# Mutational analysis of a minibinder against a cupin domain-containing protein

The starting design is a helical minibinder of 77 residues that lies against its target mainly through its first and third helices. The target is a cupin domain-containing protein from an Actinomycetes bacterium.

Target sequence: MKYVSKQELTTDGATGEGGIAGLSLTWLQGPHTNDELDVGIANVQPGASTPAHVHHKGQVIVTVEGRGYVLTGSGERIETSAGDVVICPAGETHTHGSVGDERWAHLTITTGTHGVGE

Starting binder sequence: SRAERRYRQQAAYLRLQMASGVNYLAREAGLSPREARRVRREVAPLFDRYLRRHGLDPDPAMAFFRREFERAVRRIQ

Computed backbone of the complex, before any changes:
């Protein structure tokens, strides 16, 4: 059993060289290449977003601080704020990024498999 | 070009995942910060070469990363 405090979830992590500007990721567990859970903290600066991608087993996104959006390949867009949960079904292409002028901090839960989206 | 930008963005996203993975796996293996930096210096260029040769499919890329990480740790120990 592993415990992670809210403070640890909201601590801004640094990206390594070659990362995406304004996006950081800290794995609390993983990444795995099997069906075990990967659990990460992502911090997204204003104006930053992920490229399009897909999680073959789905993804759960829990906003801890700030506001973010999730945009699907079919054009559905939602905004999420602290306490909100987004459940992305397996096979859904999406991007996600910050909304407004605040850093978006969120927990991401997936398995260790994902693909490049359109 | 648009295709080049897409490639660079997807490669950068994989590199972010690889770098974050080194941090986690090094901590689980009990490596010092210096040892973790050494492992990262050894694995990162191999990972970049893998992506150039084999493409950007995340599952095989992360499997390759984990194998090279384990080899690098064994060289320290």

On binder helix 1, Gln9, Gln10 and Tyr13 gather around the target's Pro51, while Leu16, Ser20 and Tyr24 follow the target strand that carries Leu23, Leu25 and Trp27. Helix 3 meets the target near His114 and Pro31.

All structures and effects on binding are plausible estimates from computation, and none has been measured. Each trial mutates the best binder so far, called the parent, which is retained unless a variant improves on it.

## Trial 1: A63G

The binder bearing A63G is predicted to perform like the parent. Ala63, on helix 3, only grazes the target's Thr33, as does glycine, so its methyl group appears to contribute little.

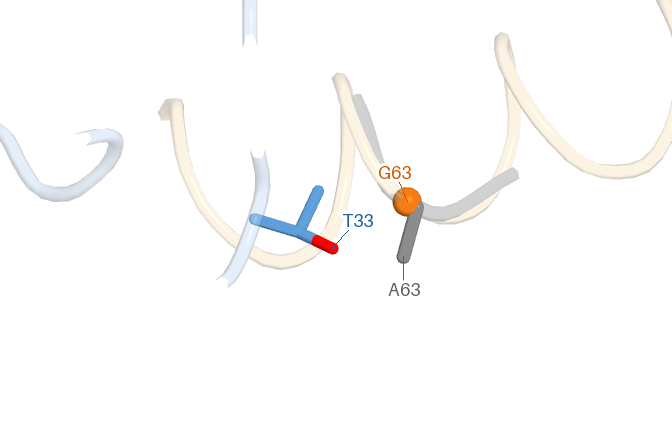
A63G beside target Thr33, with the old side chain in gray, the new in orange and target residues in blue. Each close-up shows one of several predicted models, with close polar atoms joined by dashes; the discussion ignores those that don't recur across predictions.

## Trial 2: A12V, L16E and E28Q

According to the prediction, the A12V/L16E/E28Q variant binds far worse than the parent, and it has no reliable pose. Of these helix 1 residues, Ala12 and Glu28 hardly reach the target, whereas Leu16 rests on target Thr15, Leu23 and Leu25. Burying a charge against those leucines is a plausible cause, although the mutations cannot be separated.

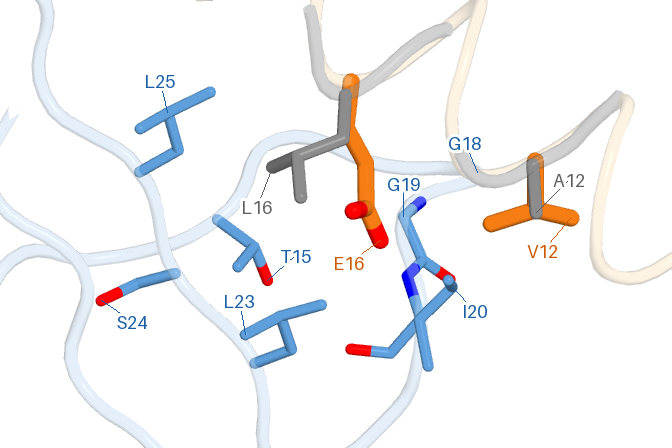
L16E and A12V laid onto the parent's pose, near target Ile20, Leu23 and Leu25.

## Trial 3: R15Y

R15Y signals a large predicted loss of affinity. Arg15, on helix 1, hydrogen bonds to the backbone of target Gly18, and with tyrosine no convincing complex forms. A rigid ring may suit this loop less well than a flexible, charged chain.

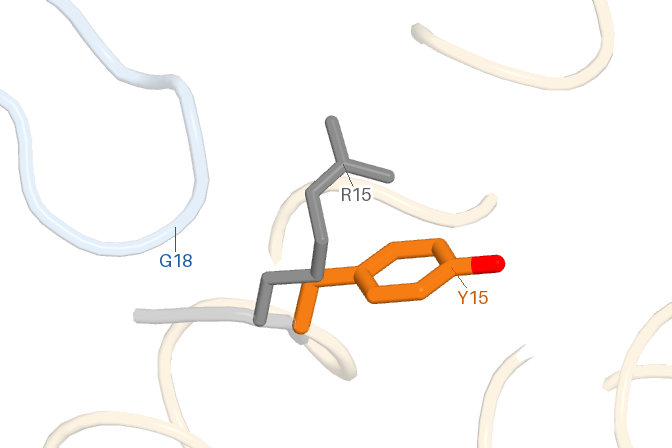
R15Y beside target Gly18.

## Trial 4: S20A

Adding S20A should make predicted binding tighter, and the variant becomes the parent. Ser20 hydrogen bonds to the backbone of target Leu25 and packs against Leu25 and Trp27. Alanine gives up the bond but keeps the packing, and binder Gln17 also settles against Leu25. A small, nonpolar, helix-favoring residue probably suits this hydrophobic surface better than a hydroxyl does.

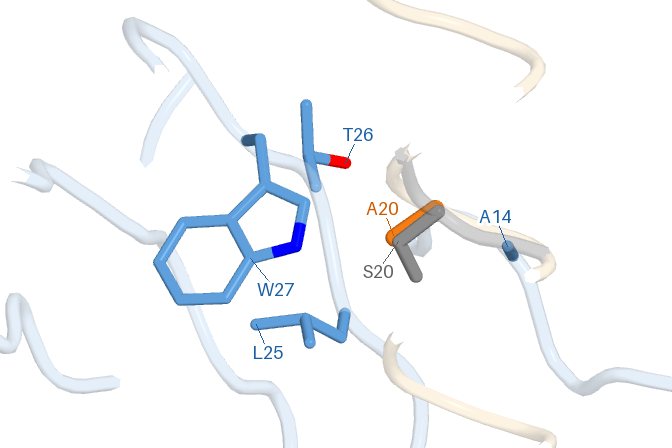
S20A with target Leu25 and Trp27.

## Trial 5: L16F

The binder bearing L16F is predicted to fall far short of the parent. Phenylalanine still reaches target Leu23 and Leu25, exchanging Thr15 for Gly18, Ile20 and Ser24, but the pose shifts. Binder Tyr13 loses target Thr50, and binder Gln17 loses Leu25 and Trp27. The ring seems to fit only by displacing the helix.

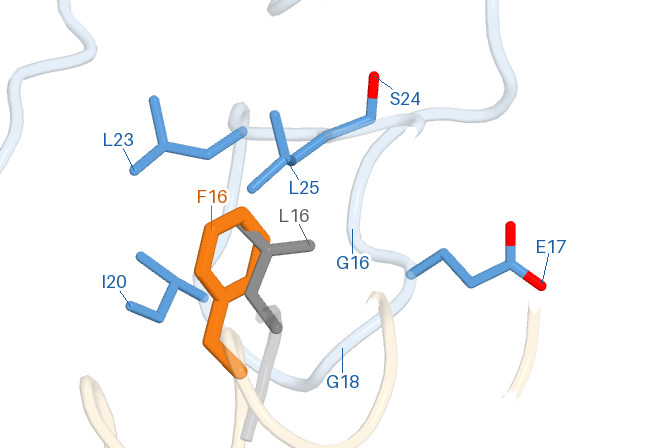
L16F among target Gly18, Ile20, Leu23, Ser24 and Leu25.

## Trial 6: A20M

According to the prediction, the A20M variant binds much more weakly than the parent, with no dependable pose. Ala20 sits directly against target Leu25 and Trp27, where a long side chain probably has no room, even a nonpolar one.

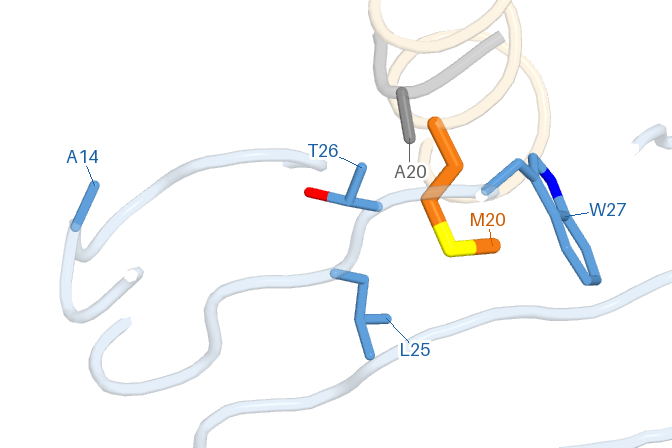
A20M with target Leu25 and Trp27.

## Trial 7: R15F

R15F points to a steep drop in predicted affinity and leaves the pose uncertain. Both aromatic replacements therefore fare badly. In this parent, however, Arg15 only brushes target Glu17 and Gly18, so the contacts do not explain the size of the loss.

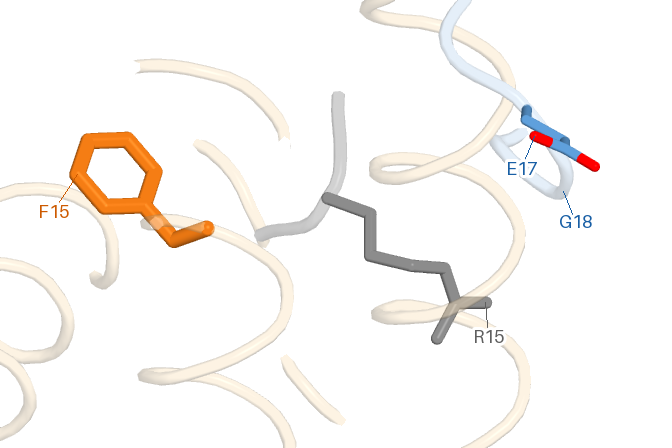
R15F laid onto the parent's pose, beside target Glu17 and Gly18.

## Trial 8: Y13M

Adding Y13M should weaken predicted binding. Tyr13 spans target Ile20, Leu23, Thr50, Pro51 and His53, whereas methionine retains only Pro51 and His53. A broad, flat ring apparently fills this site better than a narrow chain.

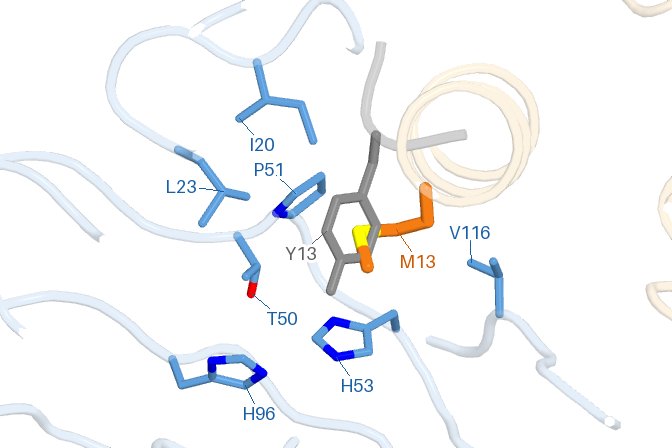
Y13M among target Ile20, Leu23, Thr50, Pro51 and His53.

## Trial 9: Q10H

The binder bearing Q10H is predicted to outperform the parent and replaces it. Gln10 packs on target Pro51 and hydrogen bonds to the backbone of Ala52; histidine drops that bond and rests on both Pro51 and Val116. Binder Tyr13 and Leu14 also gain contact with target His114, although Gln17 loosens from the strand. The imidazole may help by offering a flat packing face while remaining polar.

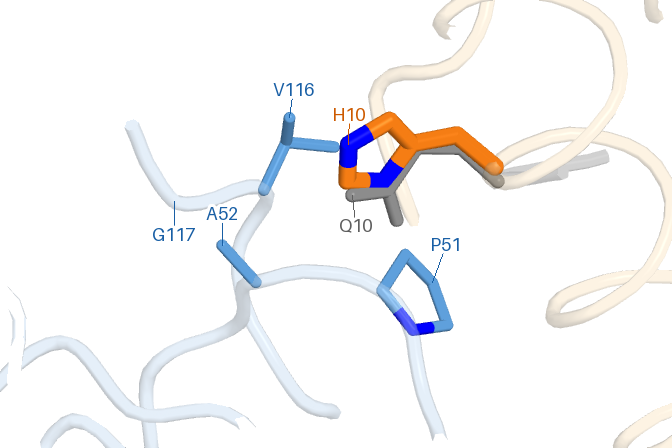
Q10H with target Pro51, Ala52 and Val116.

## Trial 10: D59L

According to the prediction, the D59L variant binds about as well as the parent. Asp59, on helix 3, hydrogen bonds to target Thr113, which leucine scarcely touches. The bond appears dispensable, perhaps because binder Pro58 now packs on Thr113.

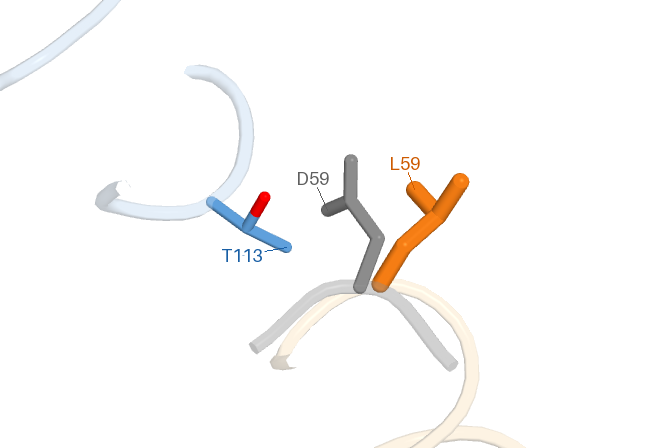
D59L beside target Thr113.

## Trial 11: Y13F, Q17E and D59L

Y13F, Q17E and D59L together register little change in predicted affinity. Phe13 keeps the tyrosine's contacts except target Leu23. Where Gln17 made only glancing contact, Glu17 hydrogen bonds to target His114 and, through its backbone, to Trp27. Leu59 packs on target Thr113 instead of bonding to it. Losses elsewhere, including binder Leu14 against His114, may offset the gains.

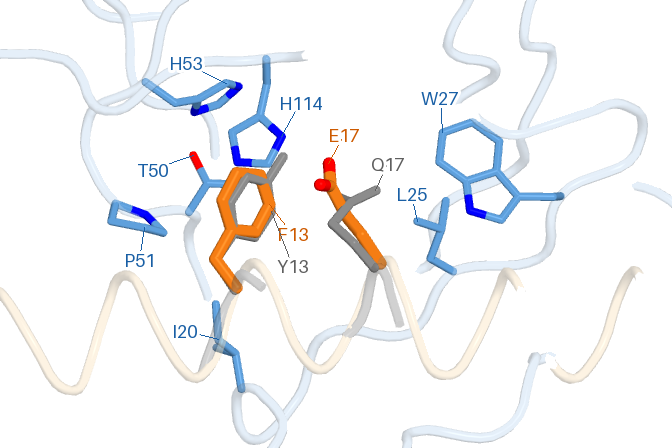
Y13F and Q17E with target Trp27, Pro51, His53 and His114.

## Trial 12: L16Y, A20I and L56Y

Adding L16Y, A20I and L56Y should greatly weaken predicted binding, and no credible pose remains. Leu56, in a binder loop, merely skims target Val116, but Leu16 and Ala20 both press on the Leu25 strand. Crowding there would agree with L16F and A20M, though no single mutation can be blamed.

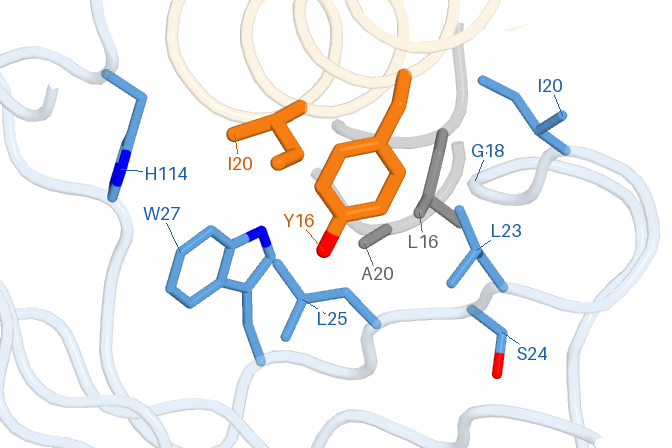
L16Y and A20I with target Leu23, Leu25 and Trp27.

## Trial 13: M62F

The binder bearing M62F is predicted to match the parent. Met62, on helix 3, lies against target Thr113, while phenylalanine lies against Pro31, His32 and Thr33. This loop accommodates the ring, but the wider contact brings no evident benefit.

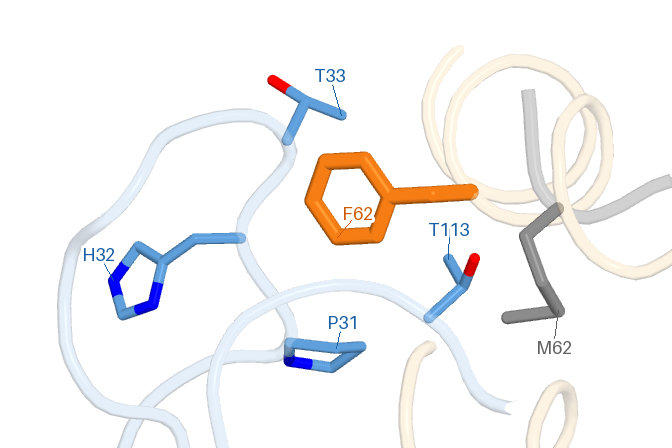
M62F with target Pro31, His32, Thr33 and Thr113.

## Trial 14: Q17K

According to the prediction, the Q17K variant binds much as the parent does. Lysine packs on target His114 and hydrogen bonds to it, replacing the marginal contacts of glutamine. Since glutamate also bonds there, reach and polarity may matter more than the sign of the charge.

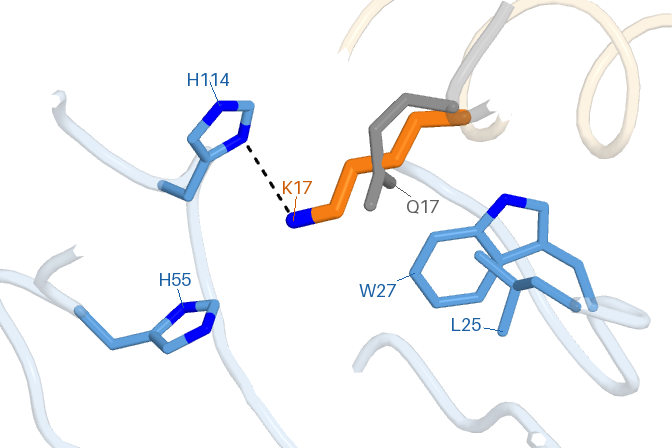
Q17K with target Leu25, Trp27 and His114.

## Trial 15: R40Q

R40Q registers as roughly neutral for predicted affinity. Arg40, on helix 2, hydrogen bonds to the backbone of target Thr15, whereas the shorter glutamine makes no lasting contact. This peripheral bond seems to be worth little.

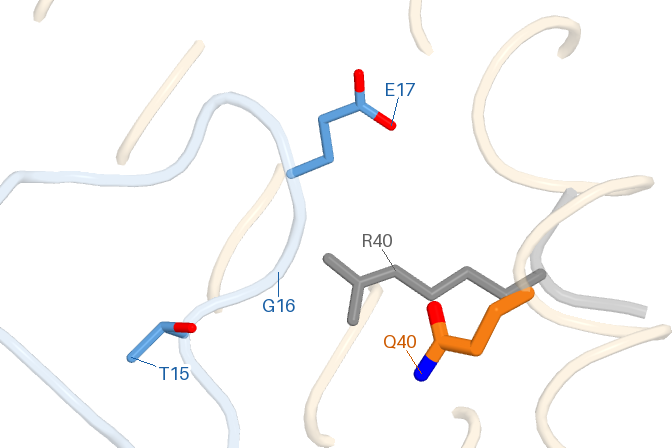
R40Q near target Thr15, Gly16 and Glu17.

## Trial 16: Y13F, Q17E and P58S

Adding Y13F, Q17E and P58S should tighten predicted binding, and all three are carried forward. Phe13 keeps target Thr50, Pro51, His53 and His114 but releases Ile20 and Leu23. Glu17 packs on target Leu25, Trp27 and His114, hydrogen bonding to the last two. Pro58 only packed against target His114, Gly115 and Val116; Ser58 hydrogen bonds to the His114 backbone, including a bond between the two main chains.

Unlike proline, serine has both a backbone NH and a hydroxyl to offer. Because Y13F and Q17E gave no gain alongside D59L, P58S is a likely contributor, but it is never tested alone.

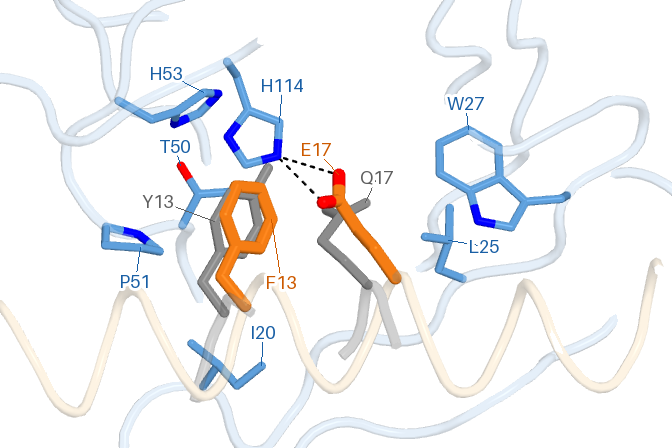
Y13F and Q17E with target Leu25, Trp27, Pro51, His53 and His114.

## Trial 17: M62F

The binder bearing M62F is predicted to underperform the new parent. Met62 now rests on target Pro31 and His32, and phenylalanine trades His32 for Thr113. Helix 1 contacts also rearrange, with binder Leu16 losing target Ala14. A mutation that was neutral earlier thus becomes costly, perhaps because helix 3 is now seated differently.

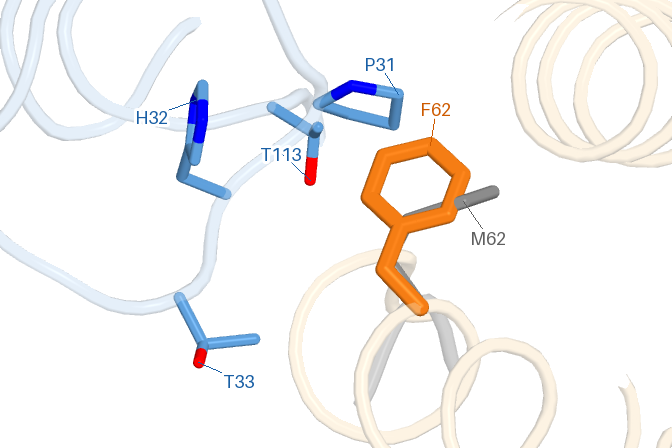
M62F with target Pro31, His32 and Thr113.

## Trial 18: L16K, E17G and A20L

According to the prediction, the L16K/E17G/A20L variant binds far worse than the parent, without a trustworthy pose. Lysine brings charge to target Ile20, Leu23 and Leu25, glycine removes the side chain that bonds to His114, and leucine adds bulk against Trp27. Any of these could be responsible.

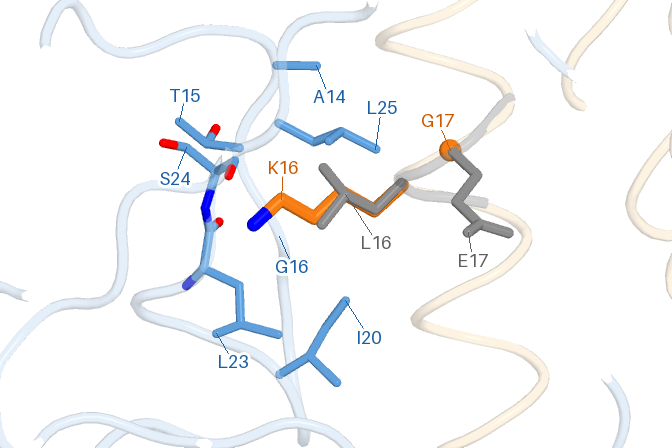
L16K and E17G laid onto the parent's pose, near target Ile20, Leu23 and Leu25.

## Trial 19: F13H, A20G and S58T

F13H, A20G and S58T together signal a severe loss of predicted affinity, and the pose is unresolved. Histidine puts a smaller, polar ring by target Pro51, glycine removes the methyl facing Leu25 and Trp27, and threonine adds a branch beside His114. Their individual effects remain unknown.

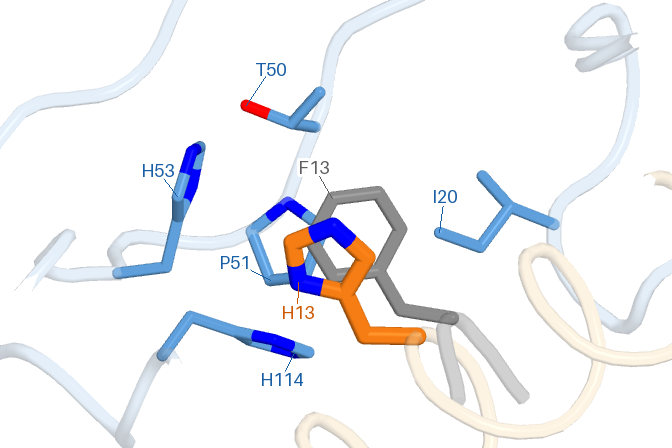
F13H among target Thr50, Pro51, His53 and His114.

## The final design

The best design comes from trial 16 and carries Q10H, Y13F, Q17E, S20A and P58S. It is predicted to bind far better than the starting design, with a confidently modelled interface.

Final binder sequence: SRAERRYRQHAAFLRLEMAAGVNYLAREAGLSPREARRVRREVAPLFDRYLRRHGLDSDPAMAFFRREFERAVRRIQ

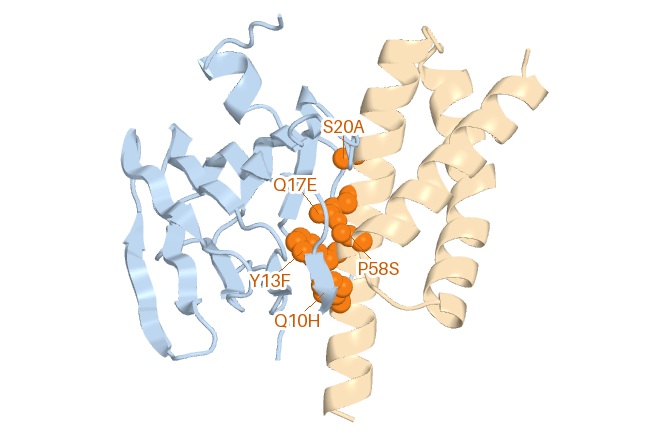
The final complex, with the target in pale blue, the binder in pale orange and side chains that differ from the start as orange spheres.

## What the target wants from a binder

The predictions favor a closely fitted helix along the target's Leu23 to Trp27 strand, with leucine at binder position 16, alanine at 20 and Tyr24 alongside. Near target Pro51, His53 and Val116, they favor phenylalanine or tyrosine at binder position 13 and histidine at 10. Around target His114, they favor hydrogen-bonding partners, with binder Glu17 and Ser58 supported as part of a combination. Binder positions 40, 59 and 63 tolerate the replacements tried.

The predictions argue against added bulk at binder positions 16 and 20, aromatic rings at 15, methionine at 13 and, in the final setting, phenylalanine at 62. Charge at 16 is also suspect, although it appears only alongside other mutations.